Biochemist: Our target is VapC, a bacterial ribonuclease. Where does the nanobody sit on it?

Structural biologist: On a mostly helical surface with a few loop residues, much of it hydrophobic. Every structure and binding outcome here is computed, and none is measured.

Biochemist: The target sequence is: MKYLVDTNIVSELMRPRPNAGVVAWLSGQARYALSAVSVDESVFGLVRKERYALLTGYEQFLAERCTVLPVTEDIARRAGTLRGQFARLGIVRSQPDMLIAATAQAHNLTLVTRNTRDFEGCGIGLLNPFEHP

The starting nanobody is: EVQLVESGGGLVQPGRSLTLSCAASGFKISSFGAGWYRQAPGKQRELVAAISSGRTYYADSVKGRFTISRDNAKNSIYLQMNSLRPEDTALYYCAILLFWSLEYPDYDGVSYWGQGTQVTVSS

In silico complex, binder last:
Amino acid sequence: MKYLVDTNIVSELMRPRPNAGVVAWLSGQARYALSAVSVDESVFGLVRKERYALLTGYEQFLAERCTVLPVTEDIARRAGTLRGQFARLGIVRSQPDMLIAATAQAHNLTLVTRNTRDFEGCGIGLLNPFEHP
Amino acid sequence: EVQLVESGGGLVQPGRSLTLSCAASGFKISSFGAGWYRQAPGKQRELVAAISSGRTYYADSVKGRFTISRDNAKNSIYLQMNSLRPEDTALYYCAILLFWSLEYPDYDGVSYWGQGTQVTVSS
């Protein structure tokens, strides 16, 4: 398992006309790693908008196709270090993004995301499937 | 390029059979749920049959007469339509069903659509 899939990739599959590059890339993978933070973000959005049919489909996707990686103490320490180091440089990084980056770092995974710029300098591999239809 | 191409439609007499085919390109059909929708003139598009992770769904109006199947080696899905009736007349669409579930089988979810193939059942 080589890839950690960010929230925005899964969210793209929930749009009426998902990006063809995202669809093609995901179809080439048997299973996906996700951070528990991405699950939080996806469930929040679906519950907030009362999209319960889609939430049921998302839960099946998690059970059948995904490995959800927890936020451990080691991952939390890594995320805090990243965010602190960026803050020293005057760069504000969000806590969810740094927890996701730290998960990728701890598991030696390439992060798949639309927002590669938000993760530059984290020392992890980045892949943007939106740019590769 | 991501594409779905339907074929196998035509004009048939009531009681006859047809097999619709849907060839996918640019992605692996096995990675998603897949289904057949139909739209009769003046009506809303409706889910006819779906297959996801070894589970199948059929609309009540076609249950027992239609069978959906998938051939991952040919990257295709099929709809076997037996005992056709005039009310089965419609444009039939193949679709990828993203985050589809049996609990909410007719939700208006995310799909890639083909161009459709016409089935006309008349005397």
């Amino acid at each position: 398992m080589k890839y950690l899939v960010d929230t925005n990739i899964v969210s793209e599959l929930m749009r009426p006309r998902p990006n063809a590059g995202v669809v093609a890339w995901l179809s080439g993978q048997a299973r996906y790693a996700l951070s528990a933070v991405s699950v939080d973000e996806s469930v929040f959005g679906l519950v907030r908008k009362e999209r319960y049919a889609l939430l049921t489909g998302y839960e099946q996707f998690l059970a059948e196709r995904c490995t959800v990686l927890p936020v451990t103490e080691d991952i939390a320490r890594r995320a805090g270090t990243l965010r602190g180091q960026f803050a020293r440089l005057g760069i504000v990084r969000s806590q969810p993004d740094m927890l996701i980056a730290a998960t990728a770092q701890a598991h030696n995974l390439t992060l798949v995301t639309r927002n590669t710029r938000d993760f530059e300098g984290c020392g992890i591999g980045l892949l943007n499937p939106f740019e590769h239809p | 390029e991501v594409q779905l191409v339907e074929s196998g439609g035509g004009l048939v007499q009531p009681g006859r059979s047809l097999t619709l085919s849907c060839a996918a390109s640019g992605f692996k059909i096995s990675s998603f749920g897949a289904g057949w929708y139909r739209q009769a003139p003046g009506k809303q598009r409706e889910l006819v049959a779906a297959i996801s992770s070894g589970r199948t769904y059929y609309a009540d109006s076609v249950k027992g007469r239609f069978t959906i199947s998938r051939d991952n080696a040919k990257n295709s899905i099929y709809l076997q339509m037996n005992s056709l009736r005039p009310e089965d007349t419609a444009l039939y669409y193949c679709a990828i069903l993203l985050f589809w579930s049996l609990e909410y089988p007719d939700y208006d979810g995310v799909s890639y659509w083909g161009q459709g193939t016409q089935v006309t059942v008349s005397s």

Numbering runs sequentially along each chain, with no antibody scheme. Each step edits the nanobody and is compared with the running best, initially this design.

In CDR3, Leu98 rests against the target's Leu13. Would leucine 98 to glutamate help or hurt the interaction?

Structural biologist: It is predicted to hurt badly, and no reliable pose emerges. The likely cause is the cost of burying a charge against a hydrophobic side chain.

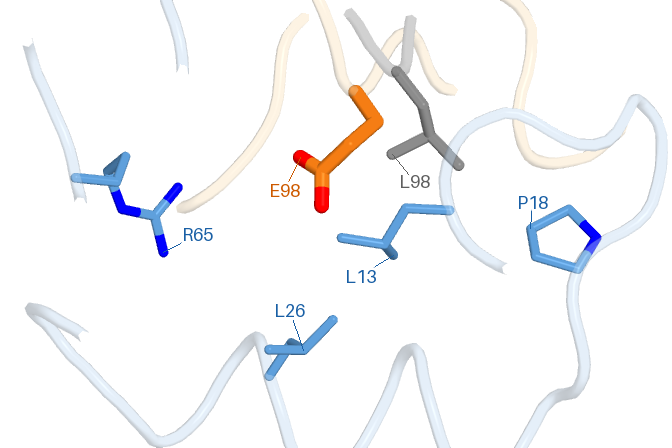
Leucine 98 to glutamate, with the old side chain gray, the new one orange, and target residues Leu13, Pro18, Leu26 and Arg65 blue. Only one of the repeated predictions is pictured each time, with dashes for its possible hydrogen bonds; a bond that most other predictions lack is treated as absent in the text.

Biochemist: Tyr107 in CDR3 lies against the target's Leu54. Is the tyrosine 107 to serine variant a stronger binder?

Structural biologist: No, it is predicted to bind about as well, so tyrosine stays. Serine just grazes target Ala53, and binder Tyr112 loses its hydrogen bond to the backbone of target Ala20. This design seems to tolerate losing the ring.

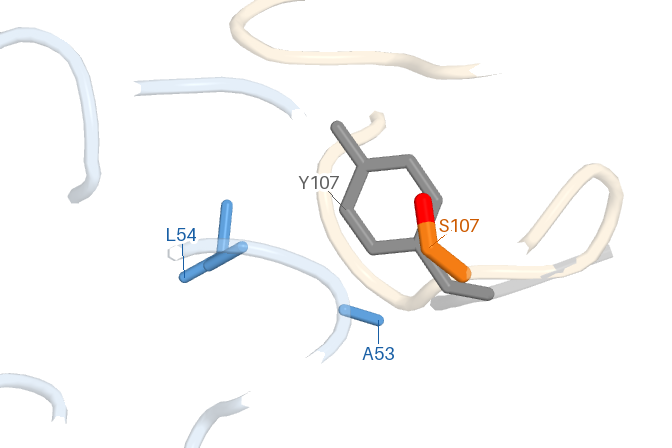
Tyrosine 107 to serine, beside target Ala53 and Leu54.

Biochemist: In CDR3, Phe99 nestles among the target's Leu13, Met14, Gly57, Tyr58 and Phe61, while Ser101 meets target Thr56. What is the impact of phenylalanine 99 to tyrosine with serine 101 to proline?

Structural biologist: Predicted binding strength drops sharply, and the pose becomes uncertain. A hydroxyl may be unwelcome in that hydrophobic pocket, or proline may distort the loop. The pair doesn't tell us which.

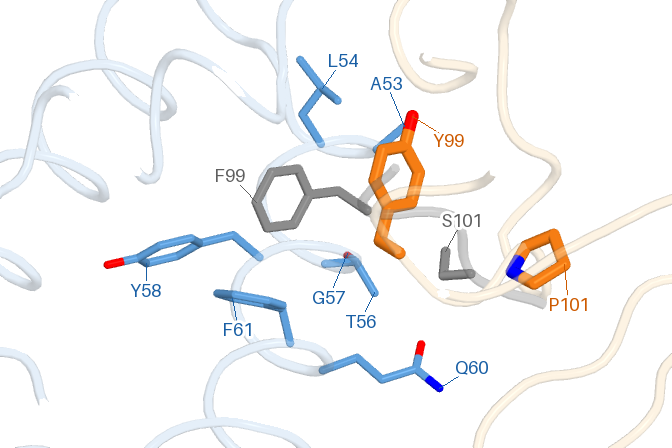
Phenylalanine 99 to tyrosine and serine 101 to proline, with target residues including Thr56, Gly57, Tyr58 and Phe61.

Biochemist: Val110 in CDR3 only brushes the target's Pro16. Does valine 110 to isoleucine bring stronger binding than the running best?

Structural biologist: No, modelled binding roughly matches it, and valine stays. Isoleucine reaches target Leu13, Met14, Arg15 and Pro18, so more contact need not mean a better design.

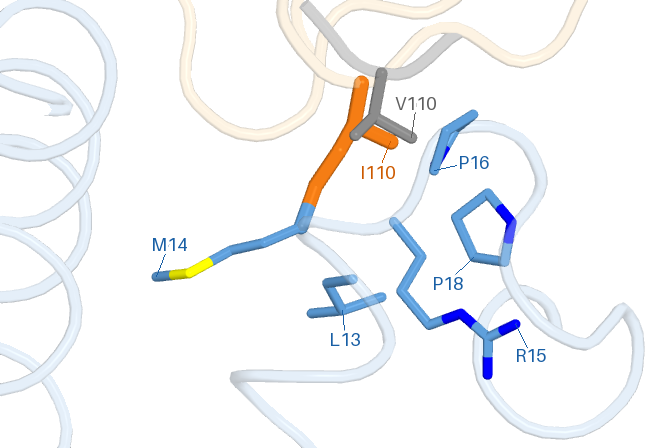
Valine 110 to isoleucine, with target Leu13, Met14, Arg15, Pro16 and Pro18.

Biochemist: Trp100 in CDR3 skims the target's Gly57 and Gln60, and its neighbour Ser101 sits on target Thr56. Rate tryptophan 100 to glutamine with serine 101 to glutamine: helps, hurts, or neutral?

Structural biologist: Hurts, by the prediction. Gln100 has no lasting contact, and Gln101 only brushes the target helix from Ala53 to Gly57. The binder's Glu103 and Tyr104 also come off that helix, suggesting a shifted loop, though either edit could be responsible.

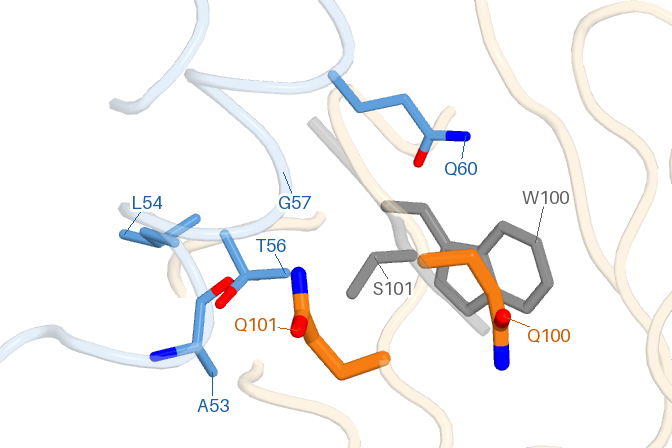
Tryptophan 100 and serine 101 each to glutamine, with target Ala53, Leu54, Thr56, Gly57 and Gln60.

Biochemist: Take that lightly touching Trp100 alone. Would tryptophan 100 to asparagine help or hurt?

Structural biologist: It is expected to hurt. Asparagine grazes target Gln60, Glu64 and Arg65. Binder Leu98 picks up target Met14, but Ser101 leaves target Thr56 and Tyr112 loses its bond to target Ala20. Perhaps the bulky indole supports the loop's shape.

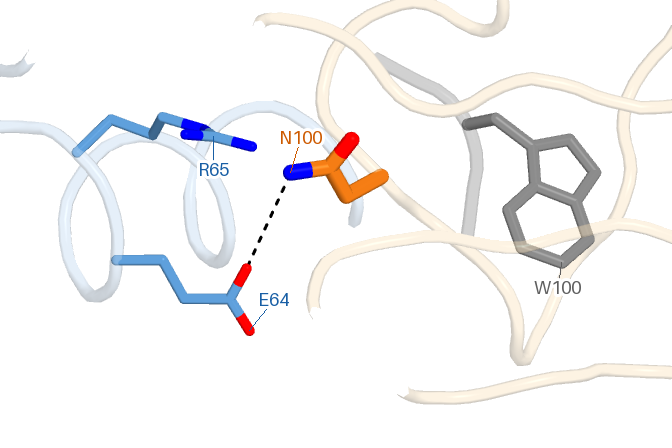
Tryptophan 100 to asparagine, near target Glu64 and Arg65.

Biochemist: Lys28 in CDR1 lies on the target's Ser27 and hydrogen-bonds to it through its own backbone, while Leu98 contacts target Leu13. Is the variant with lysine 28 to isoleucine and leucine 98 to valine a stronger binder?

Structural biologist: Yes, it is predicted to be stronger, and it becomes the running best. Both positions keep their contacts. Binder Ser111 gains a hydrogen bond to the backbone of target Leu13, while Glu103 leaves target Thr56 and Tyr112 loses its bond to target Ala20. Beta-branched side chains may steady the loops, but neither edit can be credited alone.

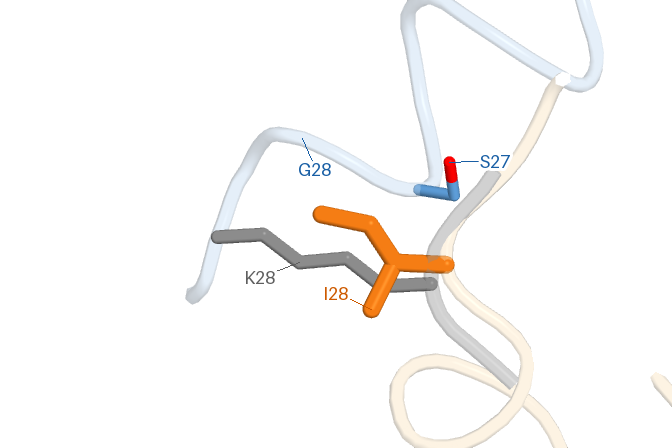
Lysine 28 to isoleucine, beside target Ser27 and Gly28.

Biochemist: Our Trp100 still skims target Gly57 and Gln60. What is the impact of tryptophan 100 to asparagine in this design?

Structural biologist: Computed binding strength decreases again. Asparagine lightly meets target Gln60 and Arg65, binder Ser53 loses its hydrogen bond to target Glu64, and Tyr107 leaves target Leu54. Losses elsewhere in both designs suggest a structural role for the tryptophan.

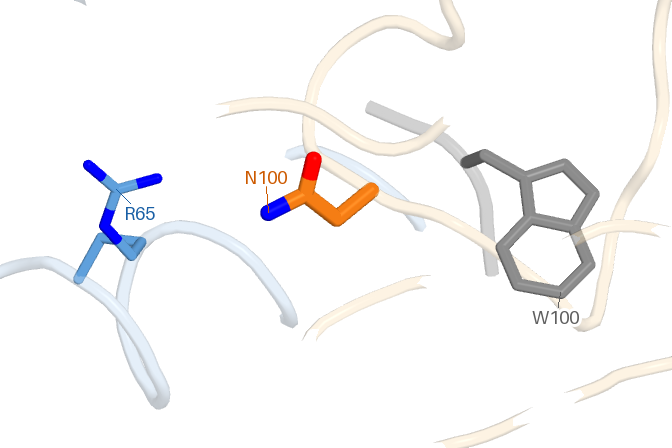
Tryptophan 100 to asparagine, near target Arg65.

Biochemist: Leu97 in CDR3 has no consistent contact with the target. Does leucine 97 to asparagine bring stronger binding than the running best?

Structural biologist: Yes, stronger binding is predicted, and the edit is kept. Asn97 makes no consistent contact either. Binder Phe32 gains target Leu26, but Phe99 loses target Val10, Tyr112 loses target Val23, and Ser111 gives up its bond to target Leu13. These contacts don't explain the gain.

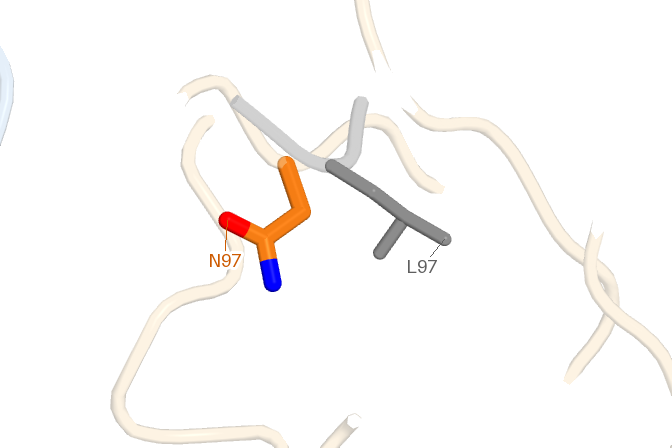
Leucine 97 to asparagine, with no target residue close enough to show.

Biochemist: Leu102 in CDR3 just grazes the target's Gln60. Rate leucine 102 to phenylalanine: helps, hurts, or neutral?

Structural biologist: Helps, as modelled, so it joins the running best. The ring also only grazes Gln60, but the backbone of binder Trp100 now hydrogen-bonds to that residue. The larger side chain may settle the loop in a position that allows this bond.

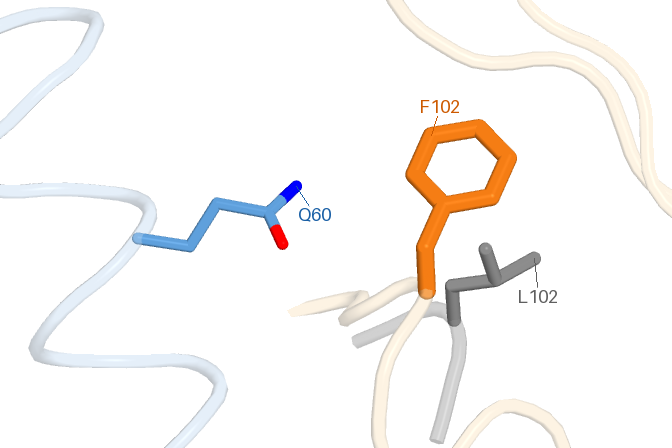
Leucine 102 to phenylalanine, beside target Gln60.

Biochemist: Ile28 in CDR1 holds the target's Ser27 through packing and a backbone hydrogen bond. Would isoleucine 28 to glutamine help or hurt?

Structural biologist: It is predicted to hurt a great deal. Glutamine keeps both interactions, so the contacts offer no explanation. Like the original lysine, it is flexible and polar, and CDR1 may prefer a branched hydrophobic residue here.

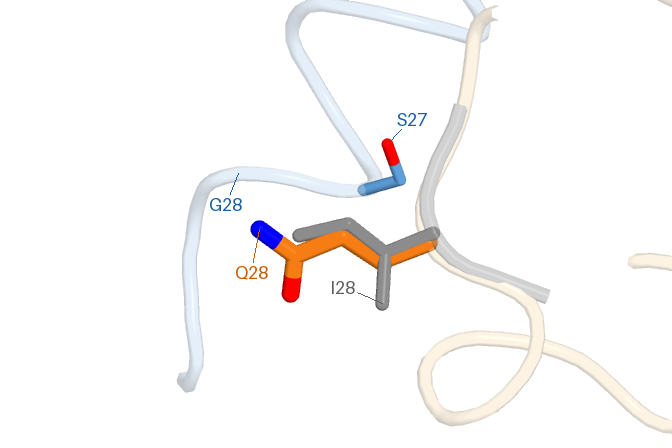
Isoleucine 28 to glutamine, beside target Ser27 and Gly28.

Biochemist: Our Tyr107 now rests on both Ala53 and Leu54 of the target. Is the tyrosine 107 to serine variant of this design a stronger binder?

Structural biologist: No, it is predicted to be much weaker. Serine has no lasting contact, and the bond from binder Trp100 to target Gln60 disappears. Since this edit is neutral in the starting design, the loop may have come to rely on the ring as an anchor.

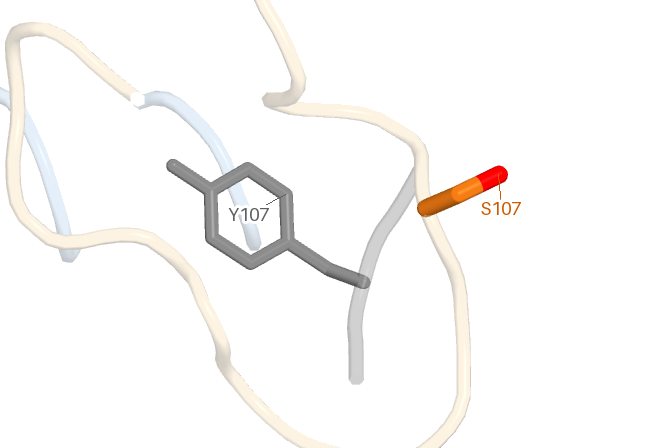
Tyrosine 107 to serine, with the old binder overlaid on the new pose and no target residue near enough to draw.

Biochemist: Ser53 in CDR2 now makes only glancing contact with the target's Glu64. What is the impact of serine 53 to glycine?

Structural biologist: Predicted binding strength is essentially unaffected, and serine stays. Glycine gives up that contact, which apparently contributes little.

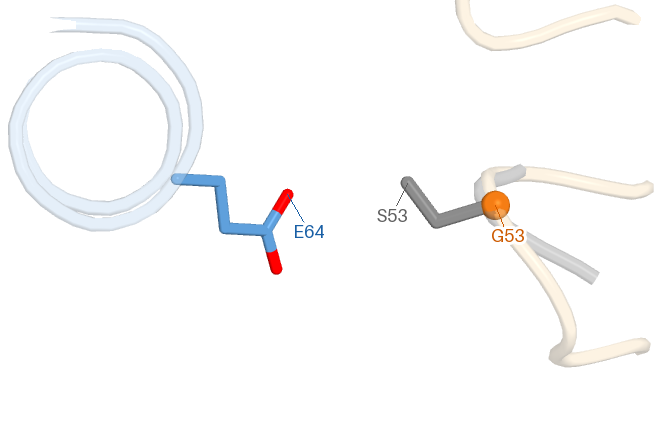
Serine 53 to glycine, near target Glu64.

Biochemist: Neither Ile29 in CDR1 nor Gly54 in CDR2 consistently touches the target. Does isoleucine 29 to leucine with glycine 54 to aspartate bring stronger binding than the running best?

Structural biologist: No, modelled binding weakens. Neither new residue engages the target. Binder Asp108 gains a salt bridge with target Arg51, but Trp100 loses its bond to target Gln60. Either edit might act indirectly through loop shape.

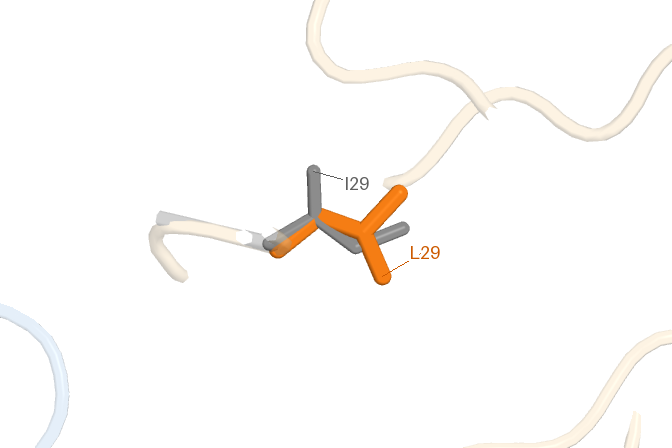
Isoleucine 29 to leucine, with no target residue close enough to show.

Biochemist: Our Gly54 stays clear of the target, while Tyr107 covers target Ala53 and Leu54. Rate glycine 54 to aspartate with tyrosine 107 to serine: helps, hurts, or neutral?

Structural biologist: Hurts, by the prediction. Neither new residue holds a contact, binder Trp100 loses its bond to target Gln60, and Glu103 leaves target Thr56. The missing ring is a plausible cause, since that edit alone does even more harm.

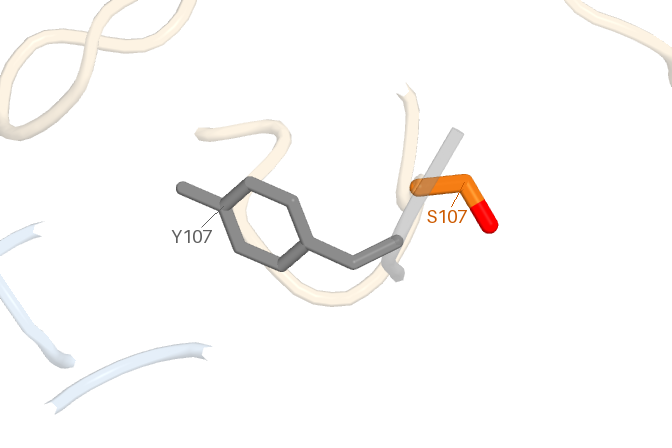
Tyrosine 107 to serine, with the old binder superposed on the new pose and no target residue within drawing range.

Biochemist: Which design is best overall?

Structural biologist: The one carrying Ile28, Asn97, Val98 and Phe102. It is predicted to bind far better than the start, with a confidently modelled interface.

Its sequence is: EVQLVESGGGLVQPGRSLTLSCAASGFIISSFGAGWYRQAPGKQRELVAAISSGRTYYADSVKGRFTISRDNAKNSIYLQMNSLRPEDTALYYCAINVFWSFEYPDYDGVSYWGQGTQVTVSS

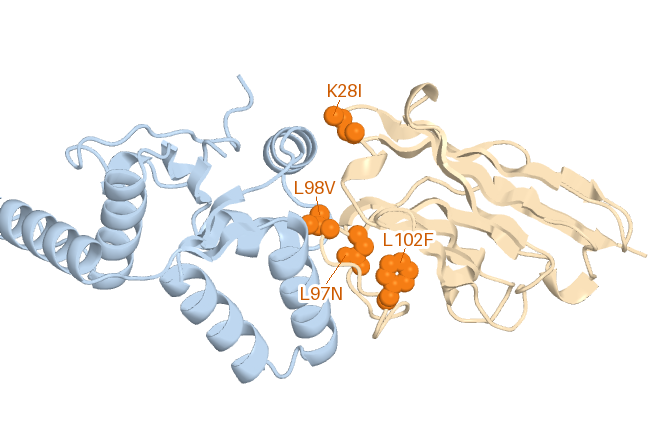
The whole final complex, with the target pale blue, the binder pale orange, and side chains that differ from the start as orange spheres.

Biochemist: So what does this target want from a binder?

Structural biologist: The predictions favor a hydrophobic centre, with binder Val98 on target Leu13 and Phe99 among target Leu13, Met14, Leu54, Gly57, Tyr58 and Phe61. Aromatic rings flank it: binder Tyr104 and Tyr107 on the target helix around Ala53, Tyr112 on target Arg17 and Pro18, and Phe27 and Phe32 on target Val23. Hydrogen bonds involving backbone atoms tie binder Ile28 and Ser31 to target Ser27, Trp100 to target Gln60, and Ser111 to target Arg17.

They also favor binder residues whose value contacts alone don't reveal: branched isoleucine at 28, polar asparagine at 97, and large aromatics at 100 and 102. They argue against glutamate at 98, glutamine at 28, amide side chains at 100, and tyrosine at 99 paired with proline at 101. They favor keeping the ring at 107, too, because a residue that looks dispensable in one design can matter greatly after other positions change.